# A helical minibinder on the strands of an FHA domain

A histidine lay on a strand of the target, an FHA domain-containing protein from Myxococcia, offering its flat ring to a 74-residue minibinder. Beside it sat an isoleucine, and around them were glycine-containing loops and side chains of both charges.

Target sequence: MKVFLEVDKGHNAGARYEIAQRSYRAVGRAGGADLTVQLSKEGDQVLDPDDIRRVEDHLHKRSGKPAHSDKPRLGAFSRGRDIRIDDEKVSRAHAMVFVDDDGPSVVDLGSTNGTRVNGDRVEDAELSEGDIVHIGKTRFVVKIEP

Starting binder sequence: NSDDEEFERMFAAMAEIKKNMKILAKENGLTEKEIMKQFRKFALRDVKSITDYSPKDLVERLVVKAKAAKAAAQ

Co-folded model of the target and the binder:
């Protein structure tokens, strides 16, 4: 299956972002005004250990395995290009979207204005086709294609 | 400013939709999940039309579809 986040409202309206199987993409504010953001050679935001831990904790919870079992590692996933949103309500390190064998998920990275799924503010959530995700003022629809 | 007011209204409308889902599910012998399934189908077809309806009117339309879907499954 192919998973997309499609922007239907906001500055980037009409944009589609694919998240490949066994991969993730970080979501953050576009723009040069935030000069404190550390970037990789490829221009993607460098993830700090707390952000990695948040995602790995979510993957563990999603697996359904006992809390004492080995946690899934983010390094088992491929990293796609950052999703950069021209939206002042989006944090520089806002959220991460990933896709595993069970489908898409979103994890909030301690954003100022939060990540919302169908109106509910979430720390993390499994996503279904047709879910509406708000990151800042930007509205995404989750699309899943065969 | 008007952008901040619009930002706040985005979430008020969604909250009202969810409130009406809870109320109308109980009134109609449905689960919230059954109505949410119809909401997702609506979003896939025409998410931009969400604001064309009051939250109550939208959910009433979803309830009609949810009842039809439940009847067809029996």
């Amino acid at each position: 299956m192919k998973v997309f986040l499609e922007v239907d409202k906001g500055h980037n309206a009409g944009a589609r972002y694919e998240i490949a199987q066994r991969s993730y993409r970080a979501v953050g504010r576009a723009g040069g005004a935030d000069l404190t953001v550390q970037l990789s050679k490829e221009g993607d935001q460098v993830l700090d250990p707390d952000d990695i831990r948040r995602v790995e904790d979510h993957l563990h919870k999603r697996s359904g395995k006992p809390a004492h079992s080995d946690k899934p590692r983010l390094g088992a996933f491929s990293r796609g290009r950052d999703i950069r949103i021209d939206d002042e309500k989006v944090s520089r390190a806002h959220a991460m979207v990933f896709v595993d064998d069970d489908g898409p998920s979103v994890v909030d990275l301690g954003s100022t204005n939060g990540t919302r799924v169908n109106g509910d503010r979430v720390e993390d959530a499994e996503l279904s086709e047709g879910d509406i995700v708000h990151i800042g003022k930007t509205r995404f629809v989750v699309k899943i294609e065969p | 400013n008007s952008d901040d007011e619009e930002f706040e209204r985005m979430f008020a409308a969604m909250a009202e939709i969810k409130k009406n889902m809870k109320i109308l599910a109980k009134e109609n012998g449905l689960t919230e999940k059954e109505i949410m399934k119809q909401f997702r189908k609506f979003a896939l077809r025409d998410v931009k039309s969400i604001t064309d309806y009051s939250p109550k009117d939208l959910v009433e339309r979803l309830v009609v579809k949810a009842k039809a879907a439940k009847a067809a499954a029996q």

On the binder's first helix, M10 and F11 touched that histidine, H134, while D3, D4 and E6 paired with target K137, K89 and K9, respectively. Binder F39 and A43 on the second helix, with V47 on the third, covered the isoleucine, I132.

All structures and effects described here came from comparing computed predictions, and none was measured. Each step mutated the baseline, meaning the best design up to that point.

## The central strand and the lysine-bearing loops

Step 1. M10→Y/R40→N, applied to the starting design, yielded a looser predicted binder. Y10 still touched target H134 but lacked methionine's contact with K137. The short, neutral N40 gave up the salt bridge to target D131, instead hydrogen bonding to N118 and the G130 backbone. The binder shifted, and N40 and L44 replaced F39 and A43 against target I132. The new contacts apparently did not repay those lost, and the baseline stood.

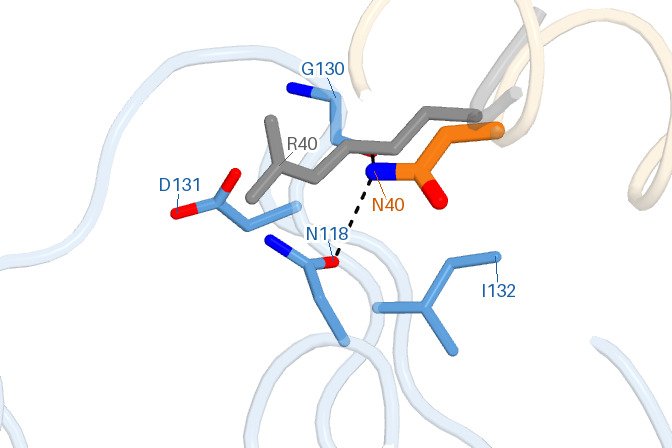
Binder R40→N, with the old side chain gray, the new one orange, and target N118, G130, D131 and I132 blue. Only one of the repeated predictions is pictured each time, with dashes for its possible hydrogen bonds; some don't hold up in repeat predictions, and the text doesn't count them.

Step 2. With D3→E/D4→T/L44→T in place, the binder was predicted to fall far below the baseline. Binder D3 and D4 had paired with target lysines, and L44 had rested on the target loop at E129 and G130. Threonine removed a charge at one site and nonpolar surface at the other. Either might have mattered, but the variant could not be placed reliably on the target.

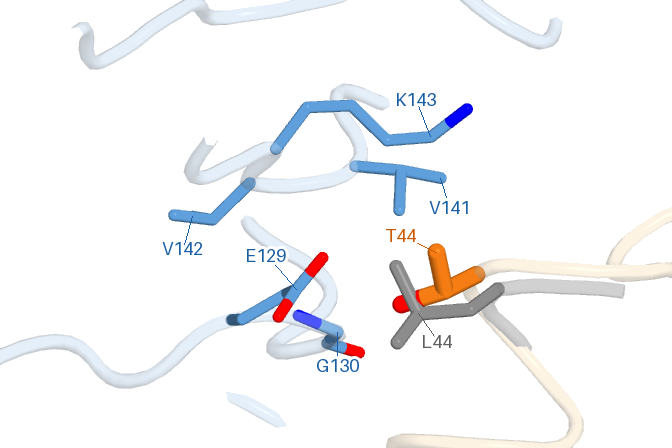
Binder L44→T beside target E129, G130 and K143.

Step 3. Modeling suggested that, upon D3→Y/K48→H, the binder lost affinity. H48 touched target D8 as the lysine had, but Y3 found no lasting partner to replace its predecessor's salt bridge with target K137. Binder D4 picked up that lysine, while F7 slipped off target K89. Removing an acid from beside target E88 might have eased repulsion, but any such benefit seemed outweighed.

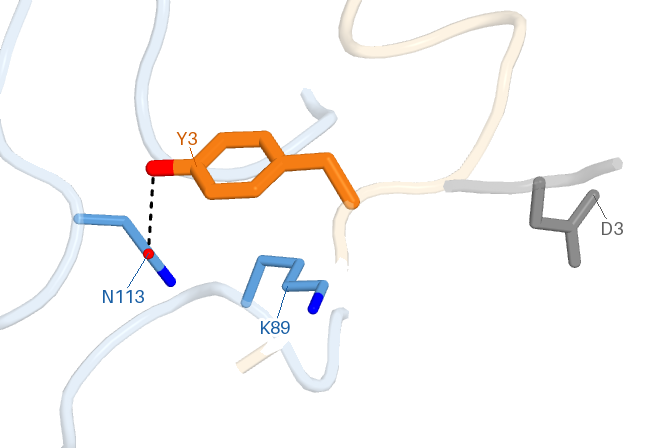
Binder D3→Y with target K89 and N113.

Step 4. D4→W/F11→E, when compared with the baseline, produced tighter predicted binding. These first-helix positions traded kinds of interaction. W4 gave up the salt bridge to target K89 and lay against K89 and K137, whose long carbon chains can support an aromatic ring. E11 replaced phenylalanine's packing on target R116 and H134 with a salt bridge to R116. Nearby, binder F7 gained contact with H134, and E6 paired with target R139. Credit could not be divided between the mutations, and both were carried forward.

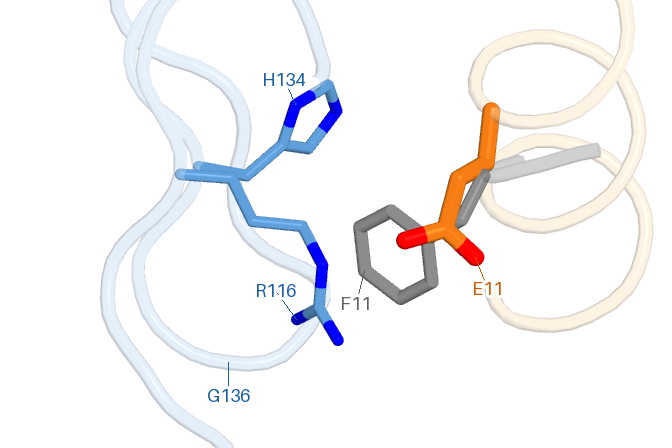
Binder F11→E beside target R116, H134 and G136.

## The salt bridges and the isoleucine patch

Step 5. E11→Q/R40→N, applied to this new baseline, yielded a far looser predicted binder. Neutral amides replaced the charges that had paired with target R116 and D131, and asparagine was probably too short to lie along target S128 to G130 as arginine had. No dependable arrangement emerged, so the lost salt bridges remained only a plausible cause.

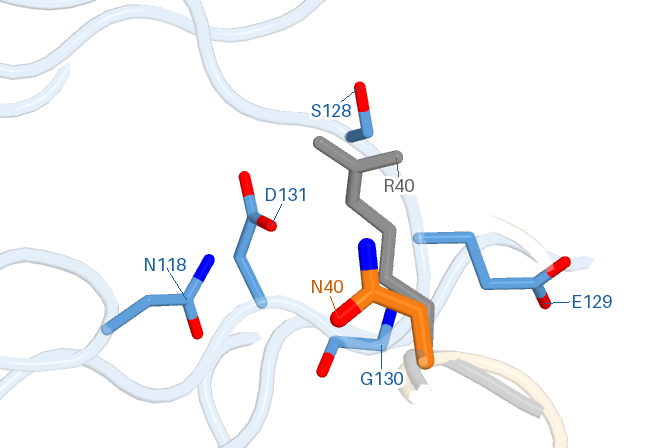
Binder R40→N near target N118, S128, E129, G130 and D131.

Step 6. With W4→D/F39→L/K41→A in place, the modeled binder greatly underperformed the baseline. D4 exchanged tryptophan's packing for a salt bridge with target K137. On the second helix, the smaller L39 no longer held contact with target I132, while position 41 had no regular partner before or after. Binder K48 also lost a salt bridge to target D8. Thinner cover over I132 was a reasonable suspect, though it was not tested alone.

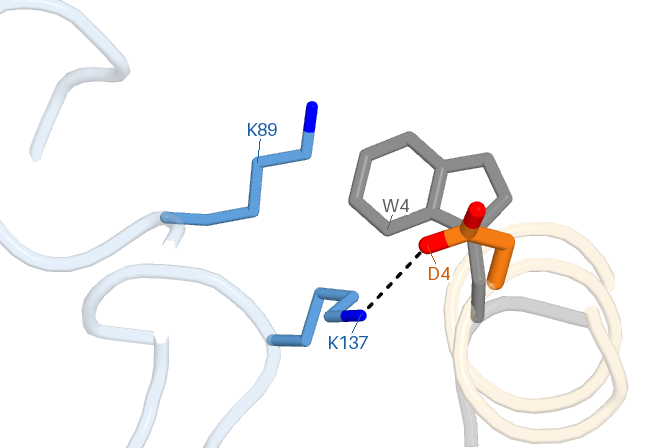
Binder W4→D beside target K89 and K137.

## The first helix and the flanking loops

Step 7. Modeling suggested that, upon F7→D/K70→R, the binder lost much of its affinity. F7 had lain against target H134 and K137, whereas K70, on the fourth helix, had no consistent contact. Aspartate removed a ring from the histidine and added an acid one helical turn from binder E11. That combination may have been costly, although the complex was too uncertain to inspect.

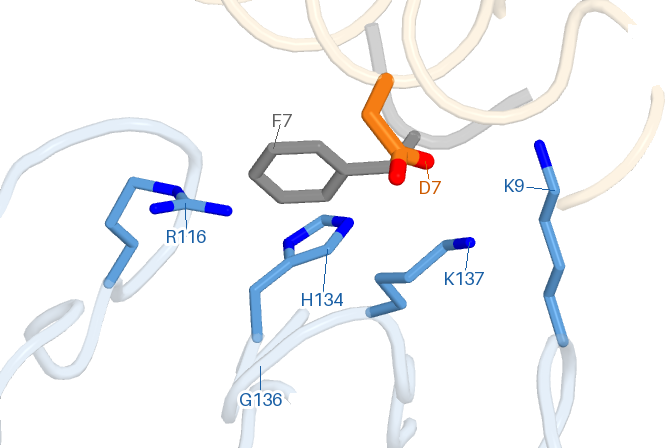
Binder F7→D among target K9, R116, H134 and K137.

Step 8. M14→K/L44→K, set against the baseline, produced much looser computed binding. M14 had covered target N118 and G119, and L44 had covered target E129, G130 and K143. Glycine leaves the backbone accessible to close packing, and burying a lysine's charge there would cost it contact with water. K44 might also have repelled target K143, but there was no trustworthy placement to confirm either idea.

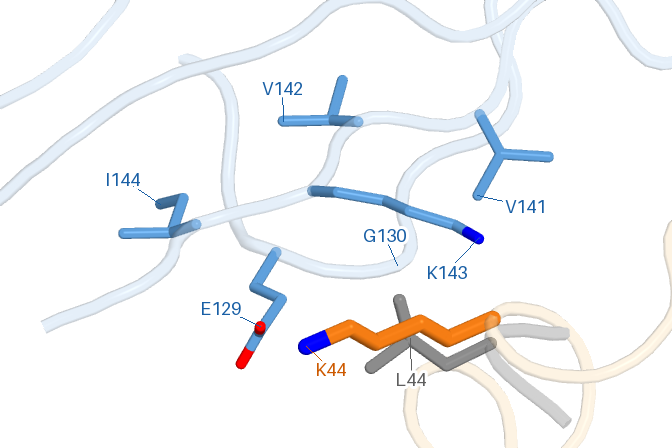
Binder L44→K near target E129, G130, V141 and K143.

Step 9. D3→T/K48→D yielded a binder expected to be far looser than the baseline. D3 had touched target K137, while K48, on the third helix, had engaged target D8 through both a salt bridge and a backbone hydrogen bond. Reversing that charge would set acid against acid, a likely penalty, though the new contacts could not be resolved.

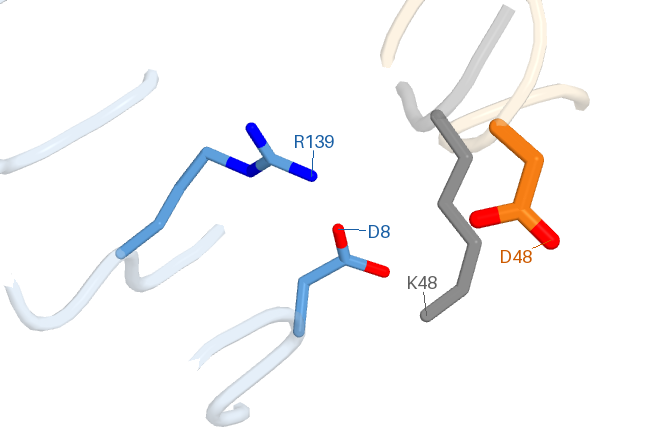
Binder K48→D beside target D8 and R139.

## The side chains over H134 and I132

Step 10. With F7→L/F39→Y in place, the binder was predicted to trail the baseline by a wide margin. Both mutations looked conservative. Yet leucine lacked the flat face that F7 had presented to target H134 and K137, and tyrosine added a polar hydroxyl to the ring beside target I132. With the binder's position unsettled, neither change could be singled out.

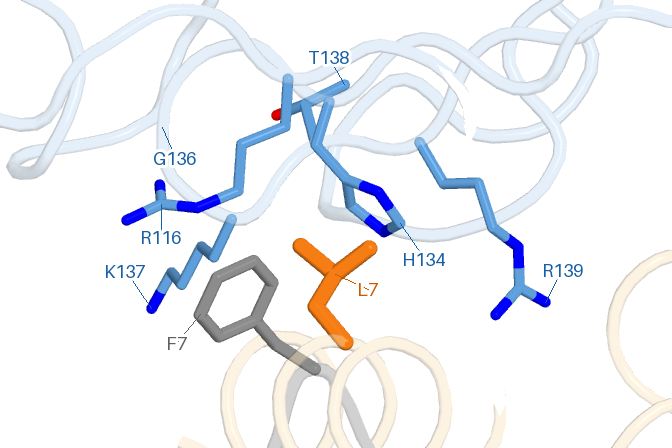
Binder F7→L with target R116, H134, K137 and R139.

Step 11. Modeling suggested a large loss of affinity upon E6→Q/F7→N. E6 had touched target K9 and formed a salt bridge with R139, which neutral glutamine could not reproduce. Asparagine offered target H134 and K137 much less surface than phenylalanine had. Charge pairing and packing probably suffered together, but no convincing complex was obtained.

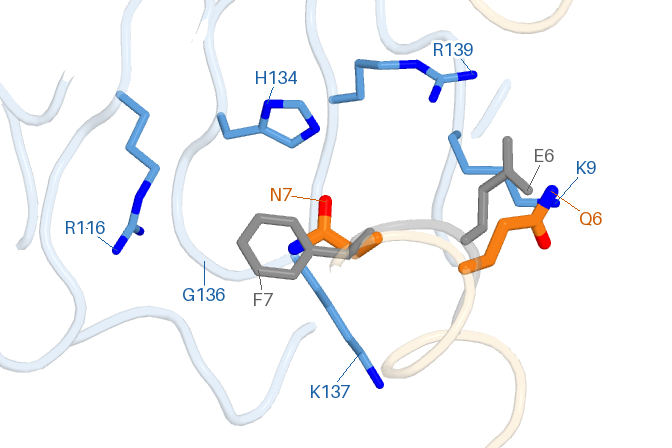
Binder E6→Q/F7→N near target K9, H134, K137 and R139.

Step 12. F7→M/M14→V, when compared with the baseline, produced looser predicted binding. Flexible M7 kept the contacts with target H134 and K137, while the short, branched V14 reached target N118 but no longer G119. Binder E6 gained a salt bridge to target K9, but K48 lost its packing and salt bridge with target D8. Nonpolar replacements thus seemed to preserve the general arrangement while fitting it less well.

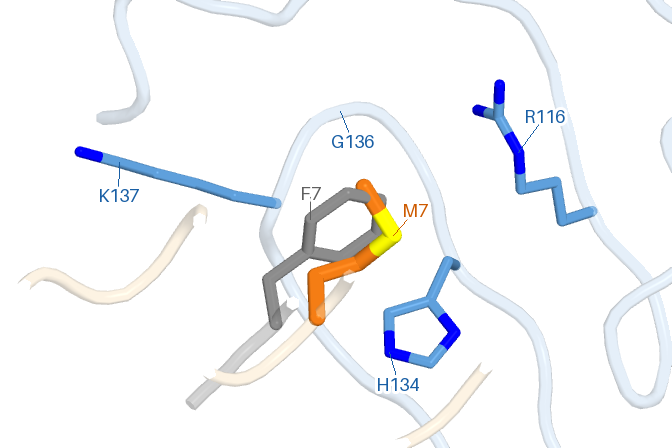
Binder F7→M beside target R116, H134, G136 and K137.

Step 13. E11→Q/F39→E, applied to the baseline, yielded a much looser modeled binder. Glutamine removed the charge facing target R116, and glutamate introduced one where a ring had covered target I132. An isoleucine offers a carboxylate nothing in exchange for its lost water. That mismatch could only be inferred, since the variant took up no clear position.

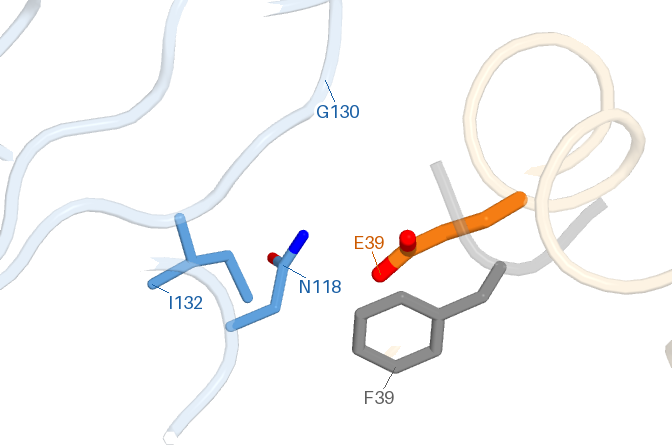
Binder F39→E with target N118, G130 and I132.

## The basic residues along the first helix

Step 14. With D3→F/M10→N in place, the binder fell far short of the baseline in the predictions. D3 had touched target K137, and M10 by then leaned on target R139. The mutations removed an acid from a basic neighborhood and shortened a nonpolar side chain to a polar one. The resulting structure was too doubtful to show which mattered.

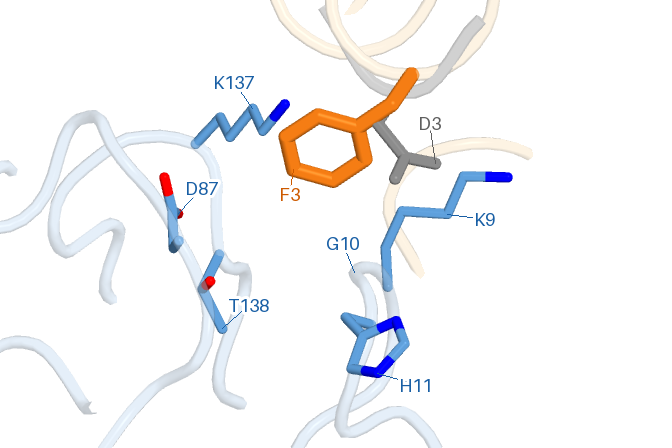
Binder D3→F near target K9, H11, D87 and K137.

Step 15. Modeling suggested that, upon D3→N/E11→R/M14→K, affinity dropped sharply. The binder lost an acid beside target K137, reversed the charge paired with target R116, and put lysine where methionine had covered target N118 and G119. Every change made the first helix more positive opposite a basic surface. Repulsion was a natural reading, although no reliable geometry was available.

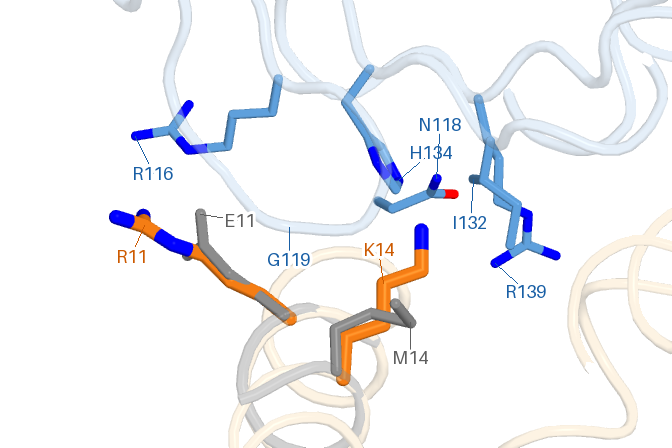
Binder E11→R/M14→K beside target R116, N118, G119 and H134.

Step 16. F7→D/E11→F/K41→A, compared with the baseline, produced tighter computed binding. D7 left target H134 and K137 for a salt bridge with K9, while the restored F11 traded its predecessor's salt bridge for packing on target R116 and H134. Position 41 stayed without a steady partner. Binder M14 gained target I132, whereas E6 and M10 loosened their hold on target R139. All three mutations entered the baseline.

F7→D had fared very differently in step 7, with E11 still present. The contrast suggested that an acid suited position 7 once a ring at position 11 covered the histidine, although the accompanying mutations also differed.

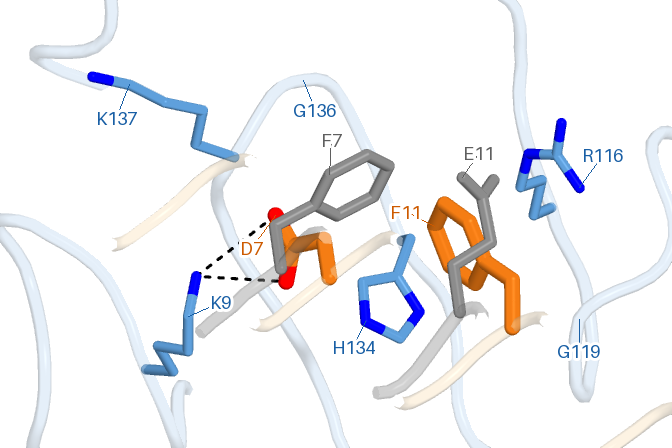
Binder F7→D/E11→F among target K9, R116, H134 and K137.

Step 17. W4→D/M10→F, applied to that design, yielded a tighter predicted binder. M10 had only grazed target H134 and R139, whereas F10 lay across I132 and H134. D4 exchanged tryptophan's packing for the original salt bridge to target K89. Binder M14 left I132, while K18 gained packing on target N118 and V47 on target R139. Fuller cover of the central strand plausibly helped, though its share was not isolated. Both mutations were kept.

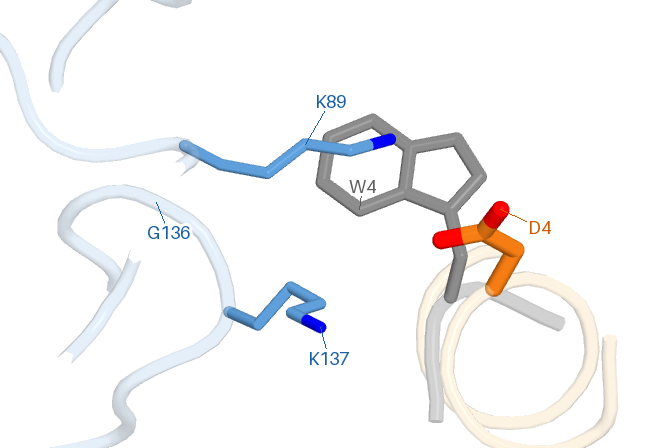
Binder W4→D with target K89, G136 and K137.

## Positions outside the contact surface

Step 18. With A13→W/D52→N in place, the binder was predicted to underperform the baseline. Neither position, on the first and third helices respectively, touched the target consistently before or after. Elsewhere, binder D3 gained target K137, but M14, K18 and V47 lost packing on target G119, N118 and R139. Direct contacts did not explain the result, and the mutations were dropped.

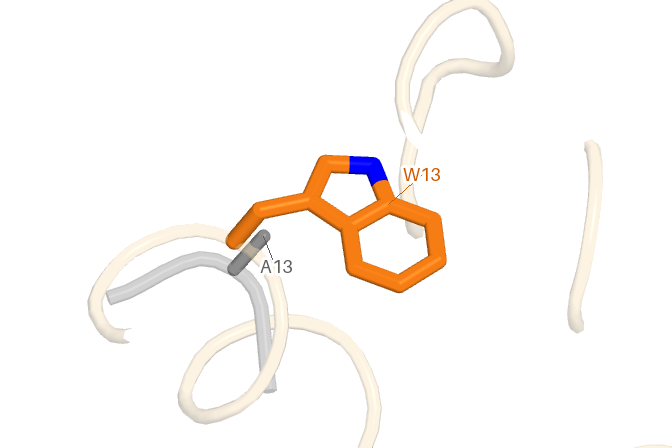
Binder A13→W, with no target residue near enough to be drawn.

## The whole interface

The best design came from step 17 and was predicted to bind far better than the start. Because positions 4 and 11 had reverted, its net mutations were F7→D/M10→F/K41→A.

Final binder sequence: NSDDEEDERFFAAMAEIKKNMKILAKENGLTEKEIMKQFRAFALRDVKSITDYSPKDLVERLVVKAKAAKAAAQ

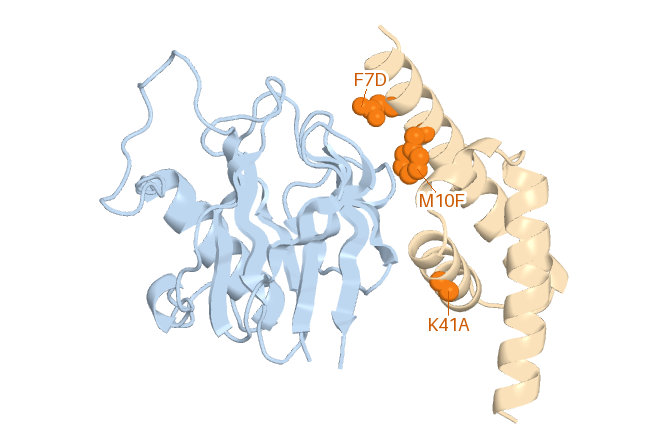
The final complex, with the target pale blue, the binder pale orange, and the side chains changed by F7→D/M10→F/K41→A as orange spheres.

The predictions favored an aromatic and nonpolar center: binder F10 and F11 over target H134, and F10, F39, A43 and V47 around target I132. Every variant that replaced F39 did far worse, although none changed it alone. Binder M14 and L44 supplied nonpolar cover for the loops at target G119 and G130, with the long R40 side chain alongside L44.

Around that center, the predictions favored complementary charges: binder D4 and D7 facing target K89 and K9, and binder K18 and K48 facing target D120 and D8. Since mutations always came in groups, the cautions were inferences too. The models argued against polar groups at binder positions 10, 39 and 44, lysine at 14, a short amide at 40, an acid at 48, and removing the ring at 7 unless another ring covered the target's histidine.